Side-chain choices for a nanobody against a MobA/VirD2-like nuclease domain

How can a binder satisfy exposed backbone, aromatic rings and charges of both signs within a single patch? That is the problem posed by this site on a MobA/VirD2-like nuclease domain-containing protein from Campylobacterales, where a strand and its flanking loops lie beside a helix. All structures and binding changes here are computed predictions, not measurements.

Target sequence: MIIKSMSRKDRSFSNLYDYLTRDSENYSFTKNTYSHSKDKENLINEFIQNSEYLDQARGKNYMYHELLSLEENNLSLERQKEILLDLANKYLNARAKNHLSFGVIHEDKNNIHLHLMISANEVEGQKRIRLSKKEFSLIQKHLENFKNEKFKELSKTKIYQKQKDLSKDKQNEQELKHKRNKKSTKDQIKEDLENSFKKATSRSYLKNHLKNLGYEIYERGQTIGVMYNNKKYRLKTLGIDLEYKHLLNKFLKIEQRRERRGKTRES

Starting nanobody: QLQLVESGGGLVQAGGSMRLSCAASGFTKIQEVGWHRQAPGKQRELVAKIAYVFTTLDDSVKGRFTISRDNTKNTVYLQMNSLKVEDTAVYYCAATVKYRGTAADYWGQGTQVTVSS

The predicted pose of the binder on its target:
């Protein structure tokens, strides 16, 4: 089982929710919320109101976006979903027992993973998620044991791969953030931007999609890039500036067709 | 025919225990099931809900109530321990079902729980 954790230092709950729920067919759930997972307005208000128990301090997290997945296997997507949800429940009970949680299953062609939105503070309180490296390692070991005992068809798979999307010995909320920055941040940004470019149908869509990944587009003269964690990354340096220019031309052609079709049909 | 049937209510002394059952029939895509209660003169409030294994409990019942699901019987249980007079209410089972990309709520008829001192 692979766990990636990304923190958010703003109250962008609505933007993350929209990103996670783009496919309305995906299974979703909540934990420790009164609101239903499909009731966006009430759920987001619940997260926002709970975050107000925190003191407004620059550089502090309001939420975590976490990605949970299984190592490669030959199980059906439905069986993978069952296993992943059971592991996620164990994980949430250990990491964030009394915190607001929202989860959405995402299915790729051969892969399934779970996105979590987790409040940084406990329900109606100021206490934050705090796990030492040792405590987090024990949670991951516990999850491995639970997986091997309950799901014997996965007993030969490793929760921790040598490729190390997350460092298990260094995992706490602060360490996960720093480790992501060290693990070829440029490569991750390039991949996220390339995927976003494939999905984008408009500038507005692209900006919102990138904002939910923690990126803000900046344009200054001929310089185009993204801001991530208060650091600027130029598209030219990432090697994707031509893809971006092509995408902008695509948006322009789409807008021109919509304007012409709208005026023609009125007559 | 979509139907939710509550059972297990009745009279109990304070400090006692009771288990409510909600049997669901005809539902194919239940997102979550919950228990709500309405005391005389008060608004209906969520007591507990469950989606798969993920639970929410109201703060007033944490540590006393447990919600669980038996998938083989398509039944959701509310185990109520250390009951208080303040727990006296009509308890309603509700199911949230996904239908054509939207969510719809279905309610049972309710079962009375009375806690005597």
């Amino acid at each position: 089982m692979i766990i990636k954790s990304m923190s958010r230092k703003d109250r962008s709950f609505s933007n993350l929710y929209d990103y996670l729920t783009r496919d309305s067919e995906n299974y979703s759930f909540t934990k420790n919320t009164y609101s239903h997972s499909k009731d966006k307005e009430n759920l987001i208000n619940e997260f926002i109101q709970n975050s107000e128990y925190l003191d407004q301090a620059r550089g502090k997290n309001y939420m975590y976006h976490e990605l949970l997945s299984l190592e490669e296997n030959n199980l059906s997507l439905e069986r993978q979903k069952e296993i992943l949800l059971d592991l996620a429940n164990k994980y949430l009970n250990a990491r964030a027992k009394n915190h607001l949680s929202f989860g959405v299953i995402h299915e790729d062609k051969n892969n399934i993973h779970l996105h979590l939105m987790i409040s940084a503070n406990e329900v109606e309180g100021q206490k934050r998620i705090r796990l030492s490296k040792k405590e987090f390692s024990l949670i991951q070991k516990h999850l491995e044991n639970f997986k091997n005992e309950k799901f014997k068809e996965l007993s030969k798979t490793k929760i921790y791969q040598k490729q190390k999307d997350l460092s298990k010995d260094k995992q706490n909320e602060q360490e996960l953030k720093h480790k992501r920055n060290k693990k070829s941040t440029k490569d991750q940004i390039k991949e996220d931007l390339e995927n976003s470019f494939k999905k984008a149908t408009s500038r507005s869509y692209l900006k919102n999609h990138l904002k939910n990944l923690g990126y803000e587009i900046y344009e200054r003269g001929q310089t185009i890039g993204v801001m991530y964690n208060n650091k600027k990354y130029r598209l030219k340096t990432l090697g994707i500036d031509l893809e971006y220019k092509h995408l902008l031309n695509k948006f322009l052609k789409i807008e021109q067709r919509r304007e012409r079709r709208g005026k023609t049909r009125e007559s | 025919q979509l139907q939710l049937v509550e059972s297990g209510g009745g009279l109990v002394q304070a400090g006692g225990s009771m288990r409510l059952s909600c049997a669901a029939s005809g539902f194919t895509k239940i997102q979550e099931v919950g228990w709500h209660r309405q005391a005389p003169g008060k608004q209906r409030e969520l007591v507990a809900k469950i989606a798969y294994v993920f639970t929410t409990l109201d703060d007033s019942v944490k540590g006393r109530f447990t919600i669980s699901r038996d998938n083989t019987k398509n039944t959701v249980y509310l185990q109520m321990n250390s009951l208080k007079v303040e727990d006296t209410a009509v308890y309603y089972c509700a199911a949230t079902v996904k239908y054509r990309g939207t969510a719809a709520d279905y309610w049972g008829q309710g079962t009375q729980v009375t806690v005597s001192s």

Numbering is sequential along each chain, without an antibody scheme. At the start, the binder's CDR2 meets the target's strand around Phe29 and its helix around Leu85, while CDR1 and CDR3 lie by target loop residues His36 and Lys38. Each variant is made from, and compared with, the parent sequence, meaning the best design so far.

1. Problem: What do p.Lys49Val and p.Phe54Ser do together in CDR2? Solution: The modelled interaction gets much weaker, and no reliable binding arrangement emerges. In the parent sequence, Lys49 hydrogen-bonds to target Thr30 and the backbone of Thr33 and Ser35, while binder Phe54 lies between strand and helix. Valine cannot make those side-chain bonds and serine offers little nonpolar surface, so either change could be responsible.

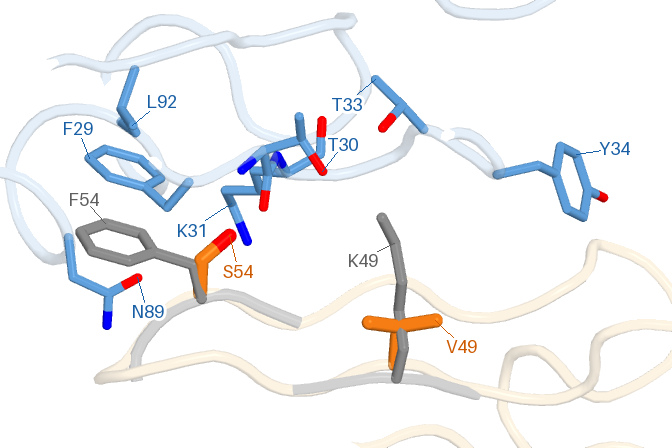
The changes p.Lys49Val and p.Phe54Ser are overlaid on the parent pose near target Phe29, Thr30 and Tyr34, with old side chains gray, new ones orange and target residues blue. In every panel, a dashed line is a polar contact in that particular model; the discussion ignores those that don't recur across predictions.

2. Problem: How does p.Gln31Ile in CDR1 fare? Solution: It makes the modelled interaction much stronger and joins the parent sequence. Glutamine only grazes target Tyr27, Ser28, His36 and Lys38, whereas isoleucine rests against Lys38. A hydrocarbon side chain plausibly suits the nonpolar stem of that lysine. Binder Lys49 also gains a hydrogen bond to the backbone of target Tyr34.

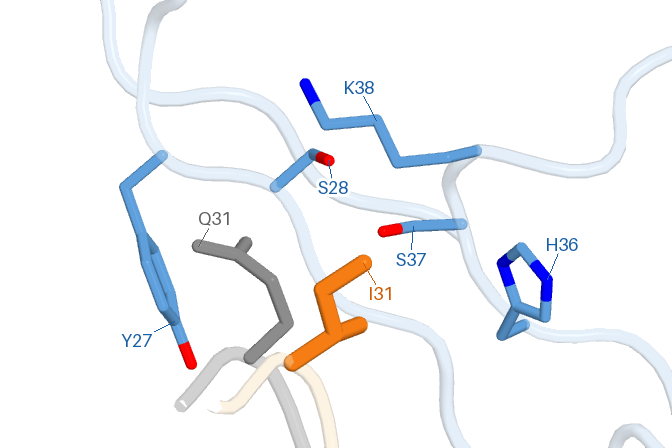
The change p.Gln31Ile is shown with target Tyr27, His36 and Lys38.

3. Problem: What follows from p.Phe54Ile in CDR2? Solution: The modelled interaction gets stronger, and the change is kept. Isoleucine retains target Phe29, Lys31 and Asn89 but gives up Leu85, Ala88 and Leu92 on the helix. Binder Thr55 gains a backbone hydrogen bond to target Lys31, binder Tyr52 trades its bond to target Asp86 for contact with Glu82, and binder Lys49 lets go of target Tyr34. The smaller side chain may allow CDR2 to settle differently.

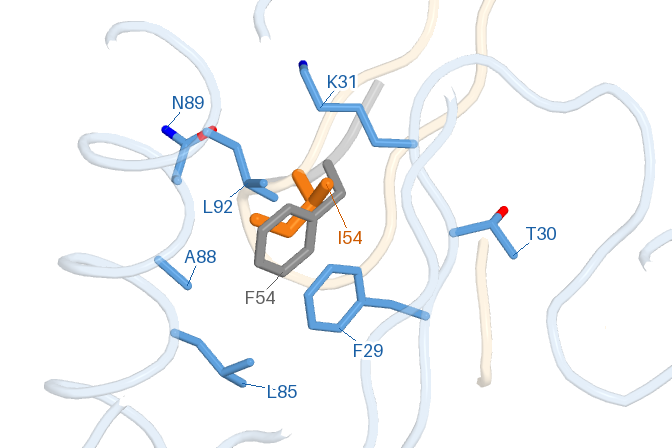
Target Phe29, Lys31, Leu85 and Asn89 are drawn around p.Phe54Ile.

4. Problem: What is the effect of p.Ala51Met in CDR2? Solution: A much weaker modelled interaction results, so alanine stays. Alanine scarcely reaches target Tyr27 and Phe29, while methionine presses against both and against Leu85. The added contacts do not explain the loss, though crowding is a possibility.

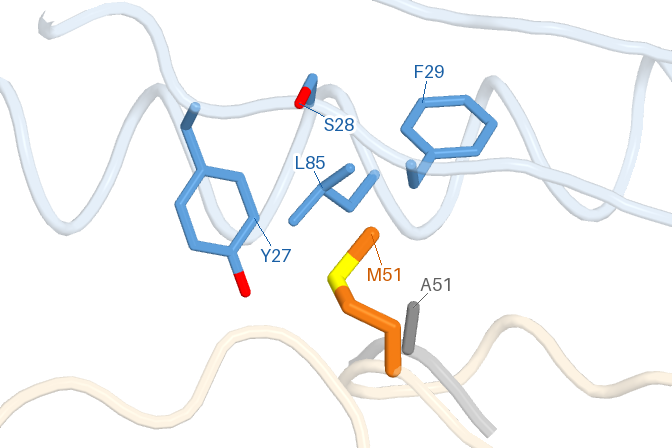
The change p.Ala51Met appears beside target Tyr27, Phe29 and Leu85.

5. Problem: What happens when p.Ile31Phe in CDR1 accompanies p.Thr56Ala in CDR2? Solution: The modelled interaction becomes much weaker, and the variant cannot be placed with confidence. A rigid ring may fit poorly where isoleucine meets target Lys38. Alanine, meanwhile, lacks the hydroxyl with which binder Thr56 can bond to the backbone of target Asn32. The two effects cannot be separated, and neither change is kept.

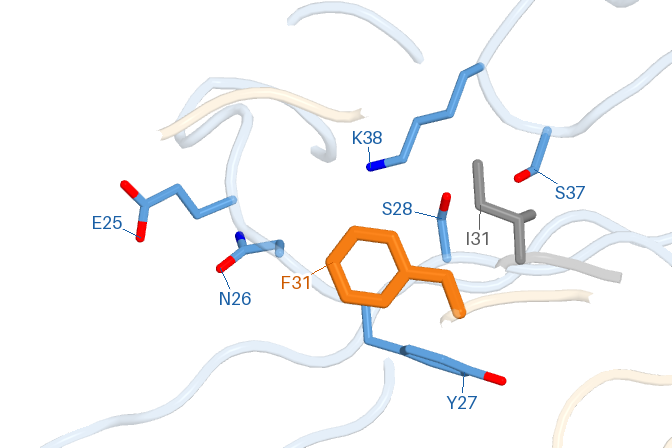
The change p.Ile31Phe is shown near target Glu25, Tyr27 and Lys38.

6. Problem: How does the design respond to p.Ala103Phe in CDR3? Solution: Its modelled interaction gets weaker, and the change is dropped. Both side chains touch target Lys38, so the ring finds no new partner, while binder Lys98 loses its packing against target Glu25. The extra bulk may nudge CDR3 out of position.

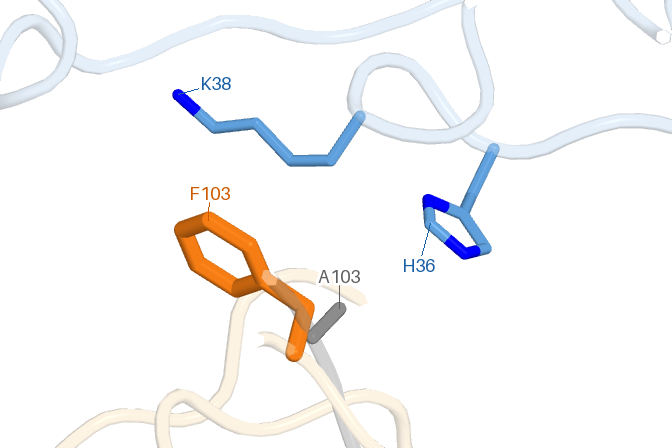
Target His36 and Lys38 accompany p.Ala103Phe.

7. Problem: What does p.Thr55Ser do in CDR2? Solution: The modelled interaction is essentially unchanged, and threonine remains. Either residue hydrogen-bonds through its backbone to target Lys31, which suggests that threonine's extra methyl group contributes little.

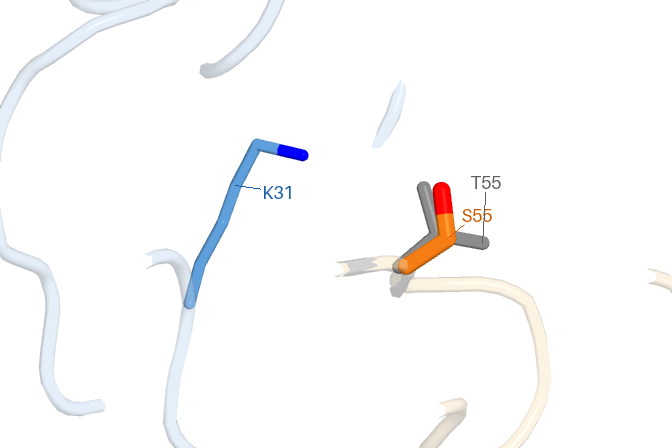
The change p.Thr55Ser is drawn with target Lys31.

8. Problem: Where does p.Glu32Asn in CDR1 lead? Solution: To a much weaker modelled interaction, with no dependable placement of the binder. Glutamate, which is retained, lies against target His36. Asparagine is shorter and uncharged, so lost reach or lost charge might be the cause.

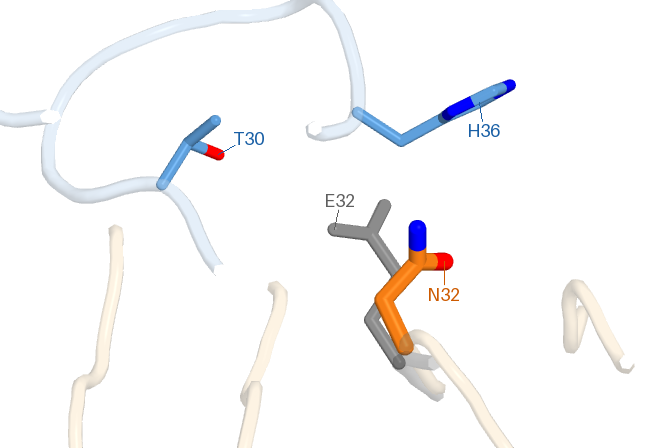
The change p.Glu32Asn is overlaid on the parent pose by target Thr30 and His36.

9. Problem: What comes of p.Ile31Glu in CDR1? Solution: The modelled interaction weakens, leaving the parent sequence as it is. Glutamate makes a backbone hydrogen bond to target Tyr27 but loses isoleucine's packing against Lys38. Binder Lys49 and Lys98 gain hydrogen bonds, although the latter also comes near the like charge of target Lys38. The new bonds apparently fail to offset these costs.

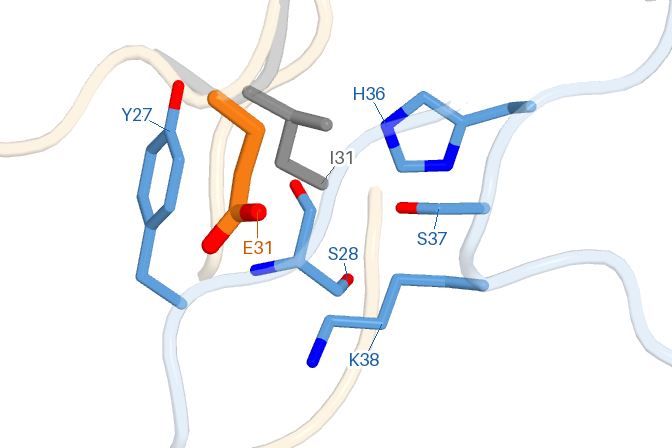
Target Tyr27, His36 and Lys38 are shown around p.Ile31Glu.

10. Problem: How does p.Ile54Thr in CDR2 compare? Solution: The modelled interaction is much weaker and the binding geometry uncertain, so the change is discarded. Threonine is branched like isoleucine, but smaller and more polar. It probably cannot replace the nonpolar surface that isoleucine presents to target Phe29, Lys31 and Asn89.

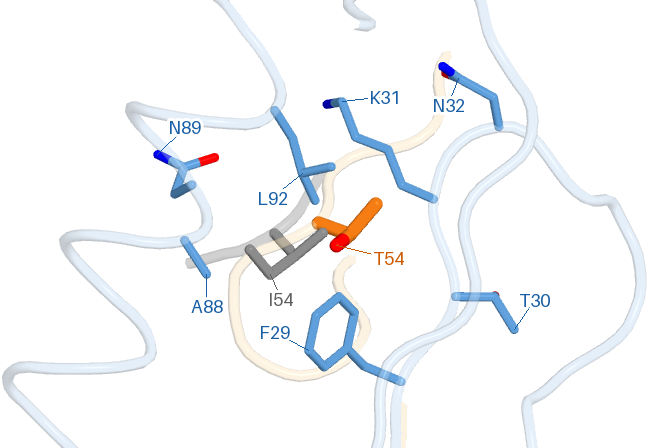
The change p.Ile54Thr is laid onto the parent pose near target Phe29, Lys31 and Asn89.

11. Problem: What about p.Ile54Gln at the same position? Solution: This also makes the modelled interaction much weaker, yielding no trustworthy complex, and isoleucine stays. Glutamine is longer than threonine but ends in a polar amide. Together, these variants suggest that the space beside target Phe29 calls for hydrophobic character, which length cannot replace.

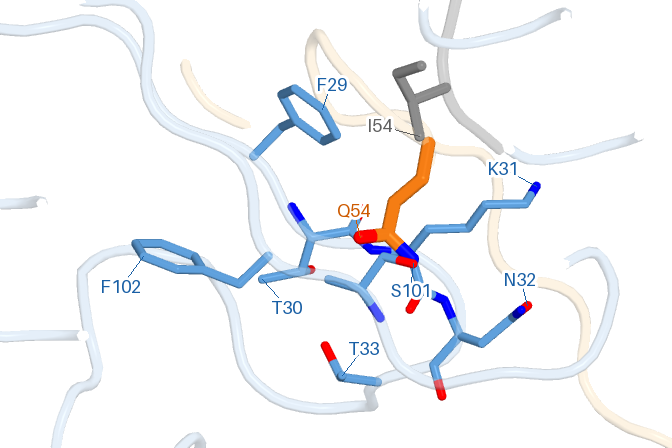
The change p.Ile54Gln is laid onto the parent pose near target Phe29, Lys31 and Asn32.

12. Problem: What do p.Thr96Val and p.Lys98Ser do together in CDR3? Solution: The modelled interaction gets stronger, and both are carried forward. Valine keeps threonine's contact with target His36, with a methyl replacing the hydroxyl. Serine gives up lysine's salt bridge to target Glu25 and only brushes Lys38, while binder Val53 gains contact with target Asp86. A less polar neighbour for the histidine or less positive charge near target Lys38 could help, but neither change is tested alone.

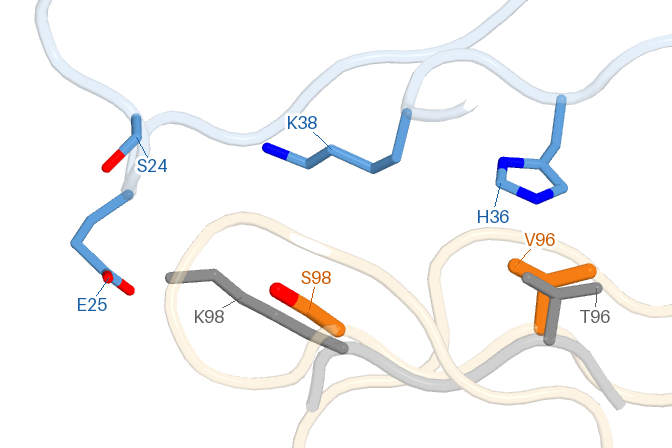
The changes p.Thr96Val and p.Lys98Ser appear with target Glu25, His36 and Lys38.

13. Problem: What results from p.Ile54Phe in CDR2 with p.Val96Thr in CDR3? Solution: The pair makes the modelled interaction weaker and is set aside. Phenylalanine regains target Leu85, Ala88 and Leu92, and threonine still meets His36. Binder Lys49 and Tyr52 recover hydrogen bonds, but binder Ile31 loses its backbone bond to target Tyr27, and CDR2 loses packing against target Glu82 and Asp86. This agrees with variant 3, though threonine may share responsibility.

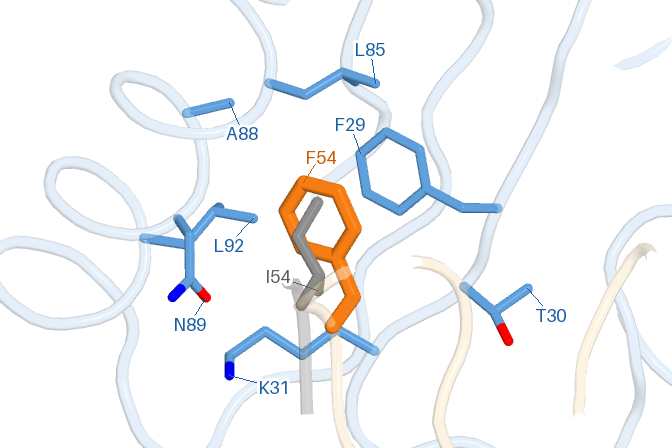
The change p.Ile54Phe is shown among target Phe29, Leu85, Ala88 and Leu92.

14. Problem: How does p.Tyr52His in CDR2 fare? Solution: The modelled interaction stays about level, so the parent sequence keeps tyrosine. Both rings lie against Glu82 and Leu85 on the target helix, and histidine adds a hydrogen bond to Asp86. That bond may only repay the cost of displacing water from the polar groups.

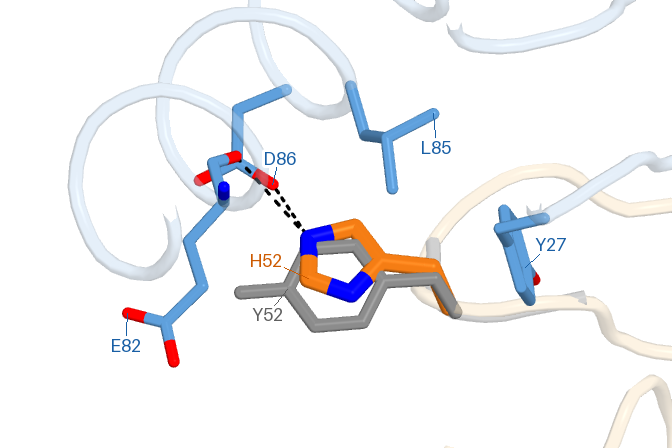
Target Glu82, Leu85 and Asp86 are drawn beside p.Tyr52His.

15. Problem: What happens with p.Ile31Glu in CDR1 plus p.Ile54Phe in CDR2? Solution: The modelled interaction gets much weaker, and neither is adopted. Glutamate touches target Lys38 but lacks the backbone bond to Tyr27. Phenylalanine reaches more of the helix while leaving target Lys31, to which binder Thr55 no longer bonds, and binder Val53 parts from target Asp86. Variants 3 and 9 favor isoleucine at each position, so both changes probably contribute.

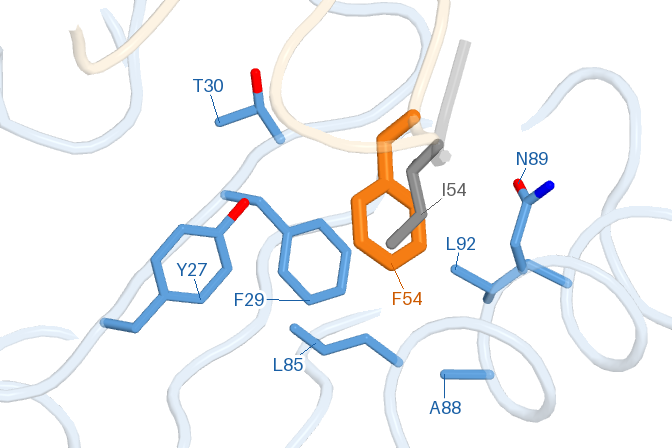
The change p.Ile54Phe appears with target Phe29, Leu85, Asn89 and Leu92.

The best design overall is variant 12, which carries p.Gln31Ile, p.Phe54Ile, p.Thr96Val and p.Lys98Ser. Its modelled interaction is much stronger than that of the starting nanobody, and its interface is predicted with confidence.

Final sequence: QLQLVESGGGLVQAGGSMRLSCAASGFTKIIEVGWHRQAPGKQRELVAKIAYVITTLDDSVKGRFTISRDNTKNTVYLQMNSLKVEDTAVYYCAAVVSYRGTAADYWGQGTQVTVSS

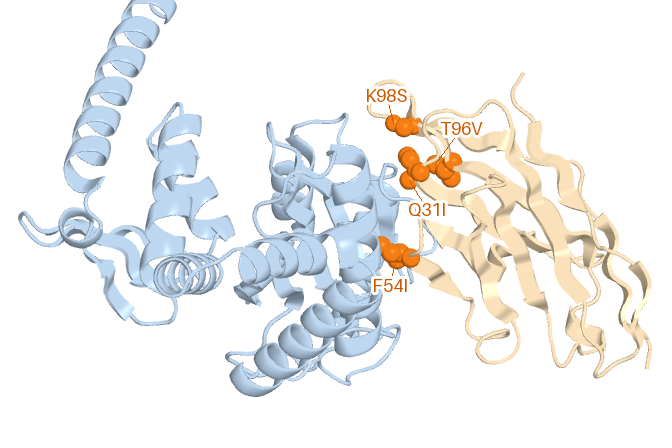
The whole final complex shows the target in pale blue and the binder in pale orange, with side chains that differ from the start as orange spheres.

What does this target want from a binder? The predictions favor medium-sized, branched hydrophobic side chains at binder positions 31 and 54, the first against target Lys38 and the second against target Phe29, Lys31 and Asn89. They also favor binder Glu32 beside target His36, alanine at binder positions 51 and 103, and Val96 with Ser98 as a pair. Binder Lys49 and Thr56 supply hydrogen bonds to the target backbone and seem worth preserving, although neither is changed alone. Binder position 52 accepts tyrosine or histidine, and position 55 threonine or serine.

On the binder, the predictions disfavor polar side chains at 54, glutamine or glutamate at 31, asparagine at 32, and added bulk at 51 or 103. At this site they tend to favor a compact fit over a larger side chain that simply touches more of the target.